Engineer: The target is a RidA family protein from Alphaproteobacteria, with this sequence: MTFLKHVPSTISPSFSEALSIVTPAGTWIFISGQVGVPLPPAQGDVTFEVEVRTTFERIRESLGKAGAGMEHVVNIKTYLTDLAPYGVFSRIRGEIFPNNPPTSTAVQVAGLLLNATIEIDAVAFLPTGAAA

The starting design is a 71-residue minibinder: MPKEYKVDIKHKGETYVNVVASDDDGAEKVTLRYKDEDGEEIFSVTLDVSDKGVKVIKKTDPEVEVEVEER

Backbone model:
């Protein structure tokens, strides 16, 4: 399919790190959920704030592979194992998205892989051509 | 607004990405701990994070390399 652009996952052939759908109006970019803890073989004890910032950095890196930046993000979903530190997440989200913030949902989940305490997926839209 | 720093921790061919930020509310020292799958610490790094930059205070393994990029 010439309208699909695929950034393959380095973790598994069963999903994409990012997938782009090219249309005449622009490109929709879907980013698989990212976590901010150390990746195997190591594990890590990082603070929640470091974990959140690192999660957003990995999203930024995945967007970059698809030709977009954080300013193109229109939606995020946030999965937390504990809602108590939501205020820390919310503050950092404001720092990351100072203009035209994305739509956002945050929910508590029973657990995340790799002992993560936060996971975030994202959807971005990259308009065709220069902005008007 | 706090300053963010991308901190790459390199050890035995692996690179671990972290983003830390300056904070006047007592996040002056950040300890990043790395463990094996049995939960045993492999190494740790303690950083002093401020608006002036990132300073490595302690590394439990001298072969650990720390690379910093301001965001």
């Amino acid at each position: 399919m010439t309208f699909l652009k695929h950034v393959p996952s380095t973790i598994s052939p069963s999903f994409s790190e990012a997938l782009s759908i090219v249309t005449p109006a622009g490109t929709w970019i879907f980013i698989s959920g990212q976590v901010g803890v150390p990746l195997p073989p190591a594990q890590g004890d990082v603070t929640f704030e470091v974990e959140v910032r690192t999660t957003f950095e990995r999203i930024r890196e995945s967007l970059g592979k698809a030709g977009a930046g954080m300013e193109h993000v229109v939606n995020i979903k946030t999965y937390l194992t504990d809602l108590a530190p939501y205020g820390v997440f919310s503050r950092i989200r404001g720092e990351i998205f100072p203009n035209n913030p994305p739509t956002s949902t945050a929910v508590q989940v029973a657990g995340l892989l790799l002992n993560a305490t936060i996971e975030i997926d994202a959807v971005a839209f990259l308009p065709t051509g220069a902005a008007a | 607004m706090p300053k963010e720093y991308k901190v790459d921790i390199k050890h035995k061919g692996e690179t671990y990405v972290n983003v830390v930020a300056s904070d006047d509310d007592g996040a002056e020292k950040v300890t990043l701990r790395y463990k094996d799958e049995d939960g045993e610490e492999i190494f740790s790094v303690t950083l002093d994070v401020s608006d002036k930059g990132v300073k490595v205070i302690k590394k439990t393994d001298p072969e650990v390399e720390v690379e910093v990029e301001e965001r």

How does it sit?

Analyst: The binder's second strand lies against a target helix, with Val19 touching the target's Arg53, Thr54 and Glu57. On its third strand, Arg33 and Lys35 make backbone hydrogen bonds to the target's Asp45 and Gln43. Two binder tyrosines, Tyr16 and Tyr34, meet the target loop spanning Pro38 to Ala42. All structures and binding effects here are a model's estimates, not measurements.

Engineer: The binder's Glu4 forms a salt bridge with the target's Arg53 and sits near the like-charged Glu95. What does E4Q do to affinity?

Analyst: Predicted affinity stays about the same, so the starting design remains the reference. Gln4 still rests against Arg53 and now hydrogen bonds to it. Relief from Glu95 may offset the lost salt bridge.

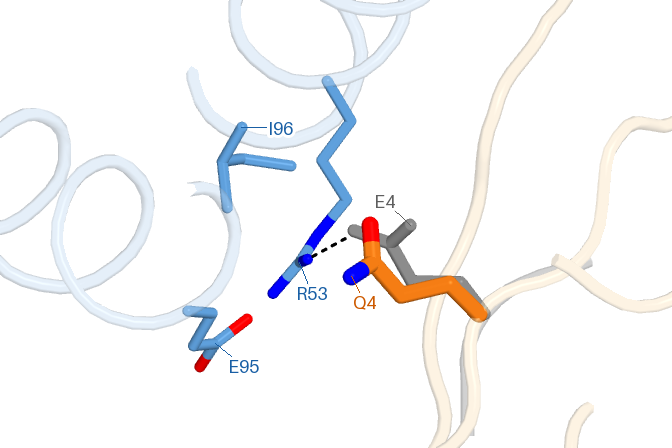
E4Q beside target Arg53, Glu95 and Ile96, with the old side chain gray, the new one orange and target residues blue. Each close-up shows one of several predicted models, with close polar atoms joined by dashes; the text follows the consensus of the predictions, so the two can differ.

Engineer: E4N+L32F changes that glutamate and the binder's Leu32, which touches the target's Val46. Does the binder become less sticky?

Analyst: Yes, it is predicted to be less sticky, and its position becomes uncertain. Asparagine may be too short to reach Arg53, or phenylalanine too bulky, but the effects cannot be separated.

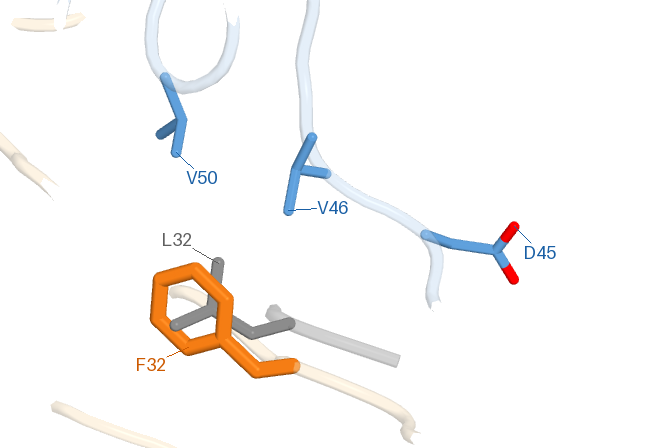
L32F with target Asp45, Val46 and Val50.

Engineer: The binder's Asp36, in a loop, only grazes the target's Gln43. Would you expect D36T to loosen the hold?

Analyst: No, the modelled hold is about unchanged, and the reference stays. Thr36 also just brushes Gln43, so this side chain probably contributes little.

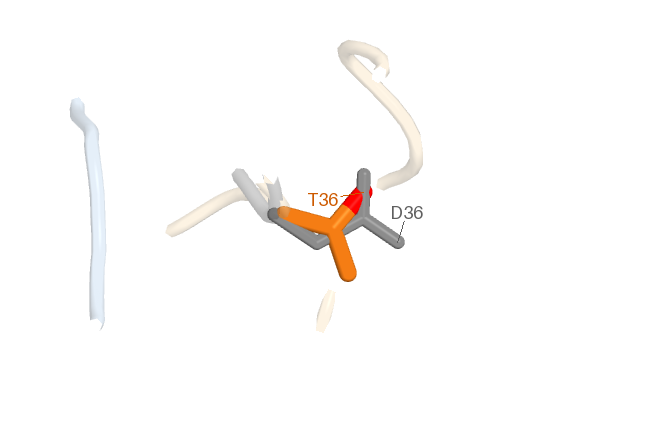
D36T, with no target residue near enough to draw.

Engineer: The binder's Tyr34 lies against the target's Pro38. What does Y34F do to affinity?

Analyst: It raises predicted affinity, and this candidate becomes the reference. Phe34 keeps Pro38 and adds the target's Ala42. Without its hydroxyl, the ring presumably suits these nonpolar neighbours better.

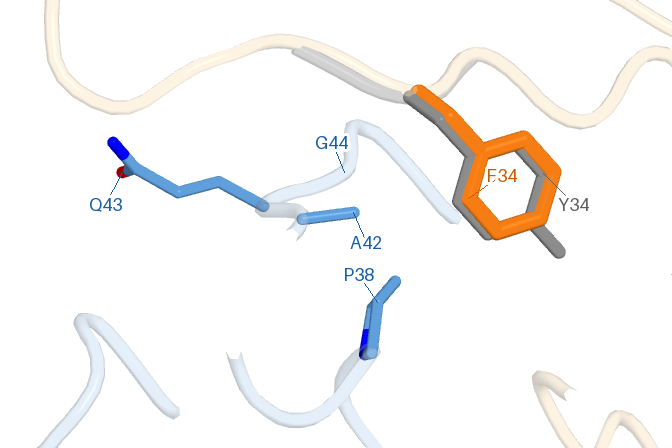
Y34F with target Pro38, Ala42, Gln43 and Gly44.

Engineer: The binder's Lys35 pairs its backbone with the target's Gln43 and its charge with Asp45. With K35T, is the binder less sticky?

Analyst: Yes, far less in the prediction, with no reliable placement on the target. Threonine generally suits strands, but it is short and uncharged, so losing the salt bridge is a likely cause.

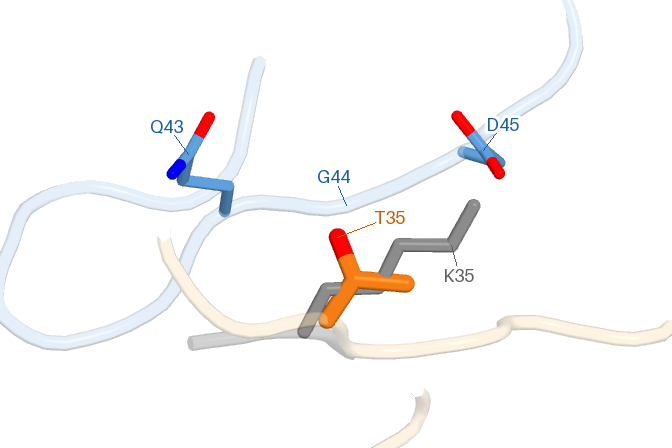
K35T laid onto the earlier design's pose, with target Gln43, Gly44 and Asp45.

Engineer: The binder's Met1 touches the target's Glu95, while its Val20 now only skims Val50 and Arg53. Would you expect M1F+V20I to loosen the hold?

Analyst: Yes, the computed hold loosens greatly, and the model cannot settle on an arrangement. Both edits add bulk, but those modest contacts do not explain so large a drop.

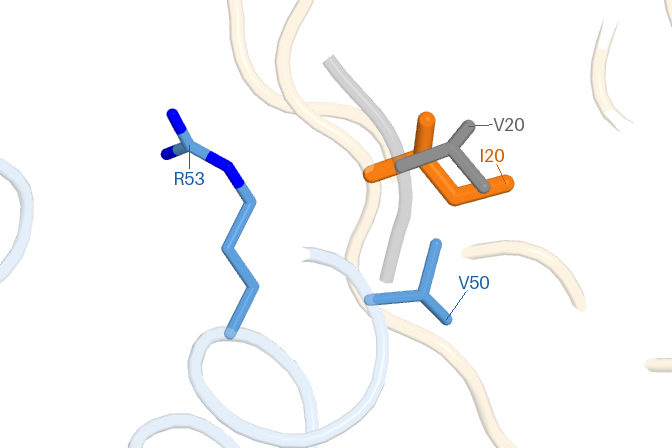
V20I laid onto the earlier design's pose, with target Val50 and Arg53.

Engineer: V20A+L32N changes the same valine, plus the binder's Leu32, here resting on the target's Val50. What happens to affinity?

Analyst: Predicted affinity falls sharply, and the binding position is doubtful. Alanine favors strands less than valine does, and asparagine puts a polar group by a nonpolar patch. Either could be responsible.

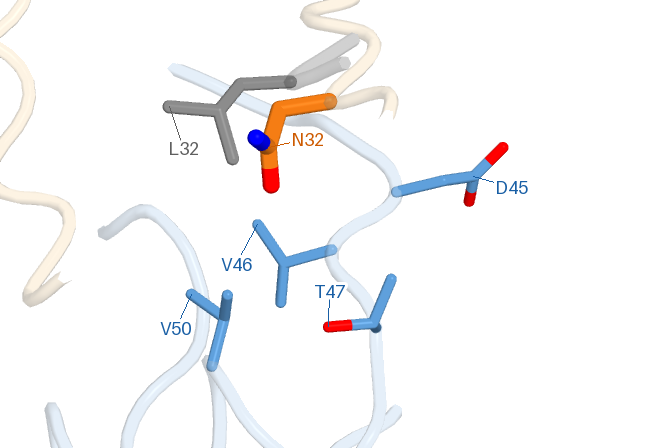
L32N with target Asp45, Val46, Thr47 and Val50.

Engineer: The binder's Val19 touches the target's Arg53, Thr54 and Glu57, with a backbone hydrogen bond to Thr54. Its Arg71 forms a salt bridge with Glu57, near the target's Arg60. Does V19I+R71N make it less sticky?

Analyst: Yes, much less by the model's estimate, and no dependable complex emerges. Isoleucine might crowd the helix, or asparagine might lose touch with Glu57. Neither is isolated.

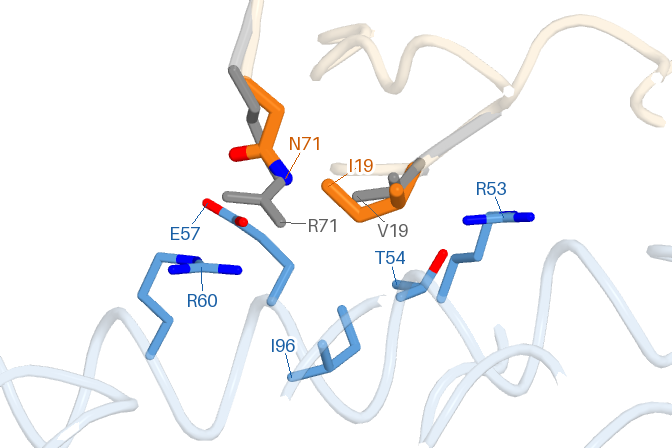
V19I+R71N laid onto the earlier design's pose, with target Arg53, Thr54, Glu57 and Arg60.

Engineer: The binder's Asn18 makes only glancing contact with the target's Val46, Val50 and Thr54. Would you expect N18L to loosen the hold?

Analyst: No, the predicted hold tightens, and N18L joins Y34F in the reference. Leu18 nestles against all three and the target's Pro38, apparently filling a largely nonpolar hollow. The binder also gains a salt bridge from Lys6 to the target's Glu57 and a backbone hydrogen bond from Val17 to the target's Arg58.

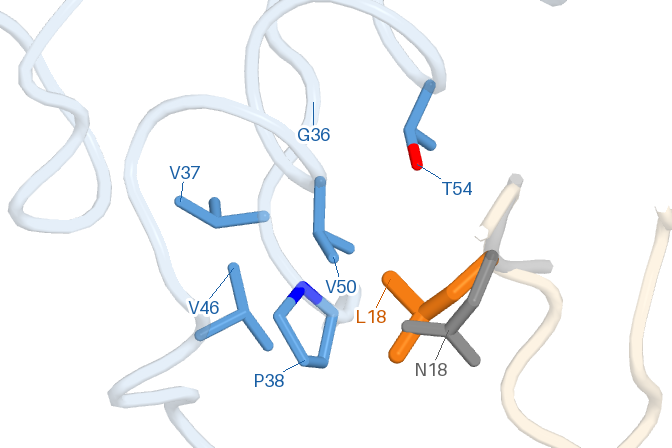
N18L with target Pro38, Val46, Val50 and Thr54.

Engineer: The binder's Tyr16 touches the target's Pro38, Pro41 and Ala42, and hydrogen bonds to the Ala42 backbone. Its Arg71 still pairs with Glu57. What does Y16F+R71H do to affinity?

Analyst: It reduces predicted affinity. Phe16 loses the hydrogen bond and Pro41, His71 hardly reaches the target's Glu57 or Arg60, and the binder's Phe34 loses Ala42. Unlike the hydroxyl at position 34, this one has a clear partner and may be useful, though the second edit clouds that inference.

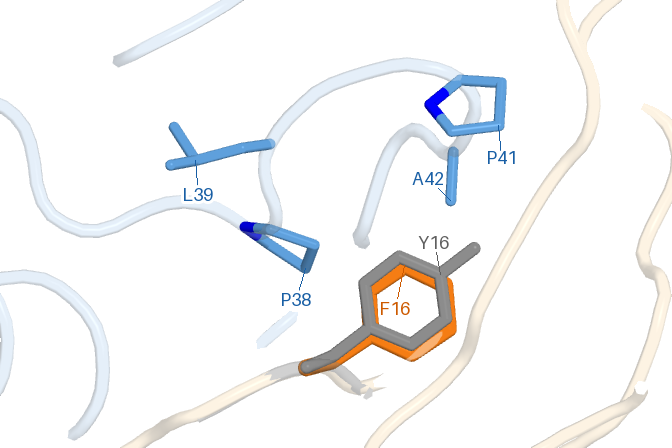
Y16F with target Pro38, Leu39, Pro41 and Ala42.

Engineer: The binder's Glu28 has no consistent target contact, and its Arg71 lies by the target's oppositely charged Glu57 and like-charged Arg60. With E28K+R71L, is it less sticky?

Analyst: No, it is predicted to be stickier, and both edits enter the reference. Lys28 forms a salt bridge with the target's Glu49, while Leu71 leans on Glu57 without a charge for Arg60 to repel. Either change could supply the gain. Elsewhere, the binder's Asp36 gains a backbone hydrogen bond to the target's Gln43, and its Leu18 loses Val46.

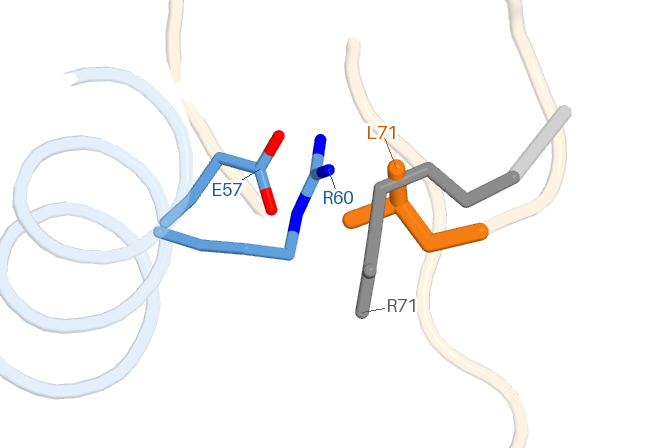
R71L with target Glu57 and Arg60.

Engineer: The binder's Lys35 still bonds to the target's Gln43 and Asp45. Would you expect K35R to loosen the hold?

Analyst: Yes, the modelled hold loosens. Arg35 keeps the backbone bond and salt bridge, and lies against both partners. However, the binder's Asp36 loses its bond to Gln43, and its Tyr16 loses the target's Pro41. Charge alone seems insufficient, as the larger group may shift its neighbours.

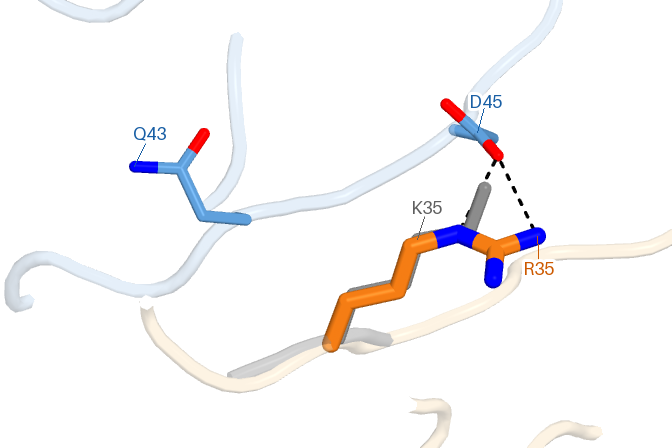
K35R with target Gln43 and Asp45.

Engineer: The binder's Leu32 now touches both Val46 and Val50 on the target. What does L32M do to affinity?

Analyst: Computed affinity drops. Met32 keeps only Val46, and the binder's Arg33 stops resting against the target's Asp45. Branched leucine probably spans the two valines better than slender, flexible methionine.

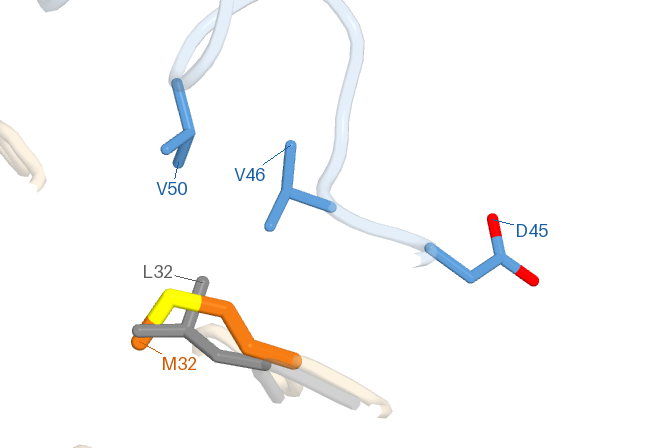
L32M with target Asp45, Val46 and Val50.

Engineer: The binder's Leu18 sits against the target's Pro38, Val50 and Thr54. Does L18N make the binder less sticky?

Analyst: Yes, far less in the prediction. Asn18 scarcely meets Val46, Val50 and Thr54. The binder's Tyr16 also loses Pro41, its Val17 the bond to Arg58, and its Leu32 the contact with Val46. This reversal suggests that filling the hollow steadies the surrounding interface.

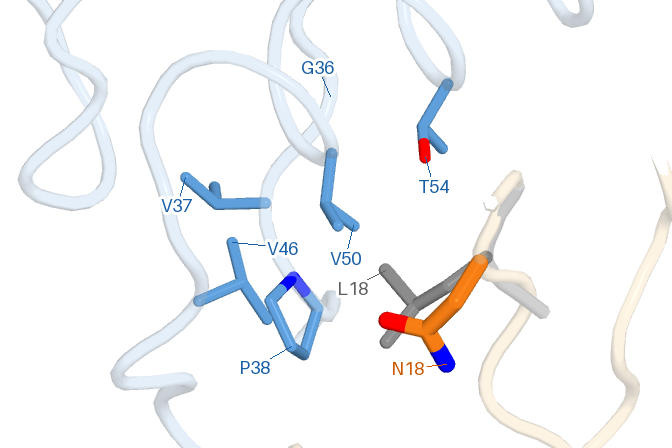
L18N with target Pro38, Val46, Val50 and Thr54.

Engineer: Would you expect K35H, replacing the binder lysine paired with the target's Gln43 and Asp45, to loosen the hold?

Analyst: Yes, the predicted hold is much looser. His35 keeps the backbone bond but has no salt bridge. The binder's Tyr16 picks up the target's Pro40, while its Phe34 loses Ala42 and its Asp36 loses the Gln43 bond. Histidine and threonine, both short and largely uncharged, suggest this position needs reach and positive charge.

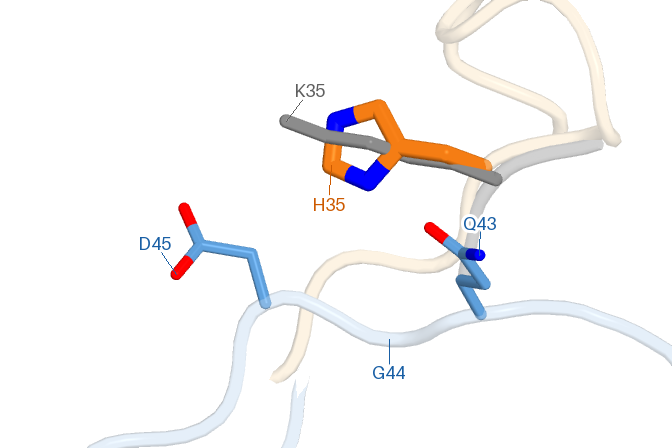
K35H with target Gln43, Gly44 and Asp45.

Engineer: The binder's Glu4 retains its salt bridge to the target's Arg53, near Glu95. What does E4Y do to affinity?

Analyst: It greatly reduces predicted affinity, leaving the binder's placement unresolved. Since glutamine is tolerated, lost charge alone is an unlikely explanation. The large, rigid ring may fit poorly beside Arg53.

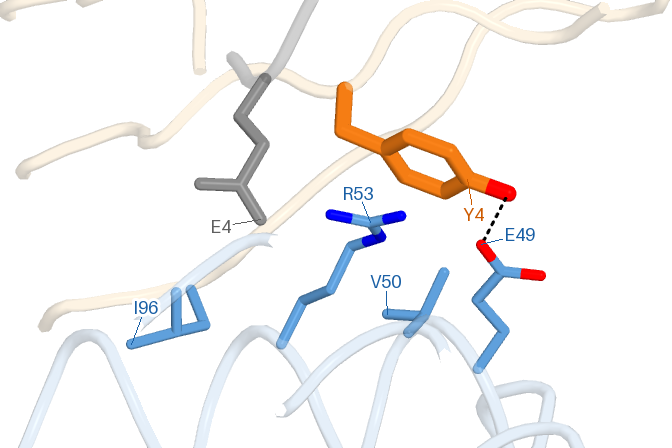
E4Y with target Glu49, Val50, Arg53 and Ile96.

Engineer: The binder's Arg33 lies against the target's Asp45 and pairs backbones with it, and its Leu71 touches Glu57. With R33F+L71W, is it less sticky?

Analyst: Yes, it is expected to be far less sticky, with no trustworthy binding position. Both edits put large rings beside acidic target residues, where they may fit badly, but neither can be singled out.

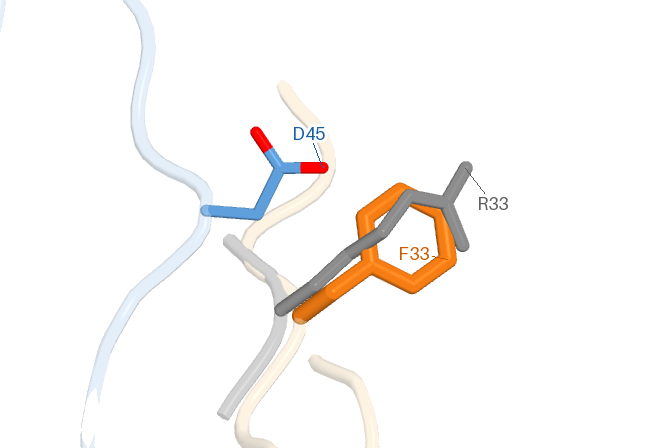
R33F laid onto the earlier design's pose, with target Asp45.

Engineer: Which design comes out best overall?

Analyst: The one carrying N18L+E28K+Y34F+R71L. It is predicted to bind far better than the start, with a confidently modelled interface. Its sequence is: MPKEYKVDIKHKGETYVLVVASDDDGAKKVTLRFKDEDGEEIFSVTLDVSDKGVKVIKKTDPEVEVEVEEL

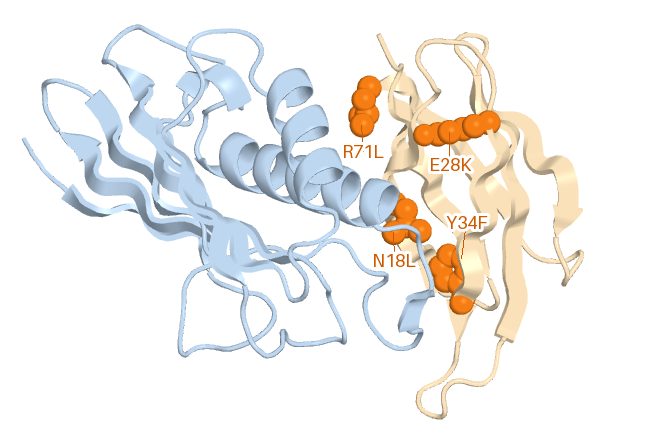
The final complex, with the target pale blue, the binder pale orange and side chains that differ from the start as orange spheres.

Engineer: What does this target want from a binder?

Analyst: The predictions favor a nonpolar centre: binder Leu18 against the target's Pro38, Val50 and Thr54, Leu32 across Val46 and Val50, and Phe34 on Pro38 and Ala42. Binder Val19 lies along the helix and Tyr16 along the loop, although neither is changed alone.

Around that centre, they favor backbone pairing with the target's Gln43 and Asp45, lysine specifically at binder position 35, and glutamate or glutamine at position 4, facing the target's Arg53. Binder Lys6 meets the target's Glu57 and Glu61, while Lys28 and Leu71 are supported only as a pair.

They disfavor asparagine at binder position 18, methionine at 32, tyrosine at 4, and threonine, histidine or even arginine at 35. Added bulk at positions 19, 20, 33 and 71 calls for caution, though that evidence comes only from combined edits.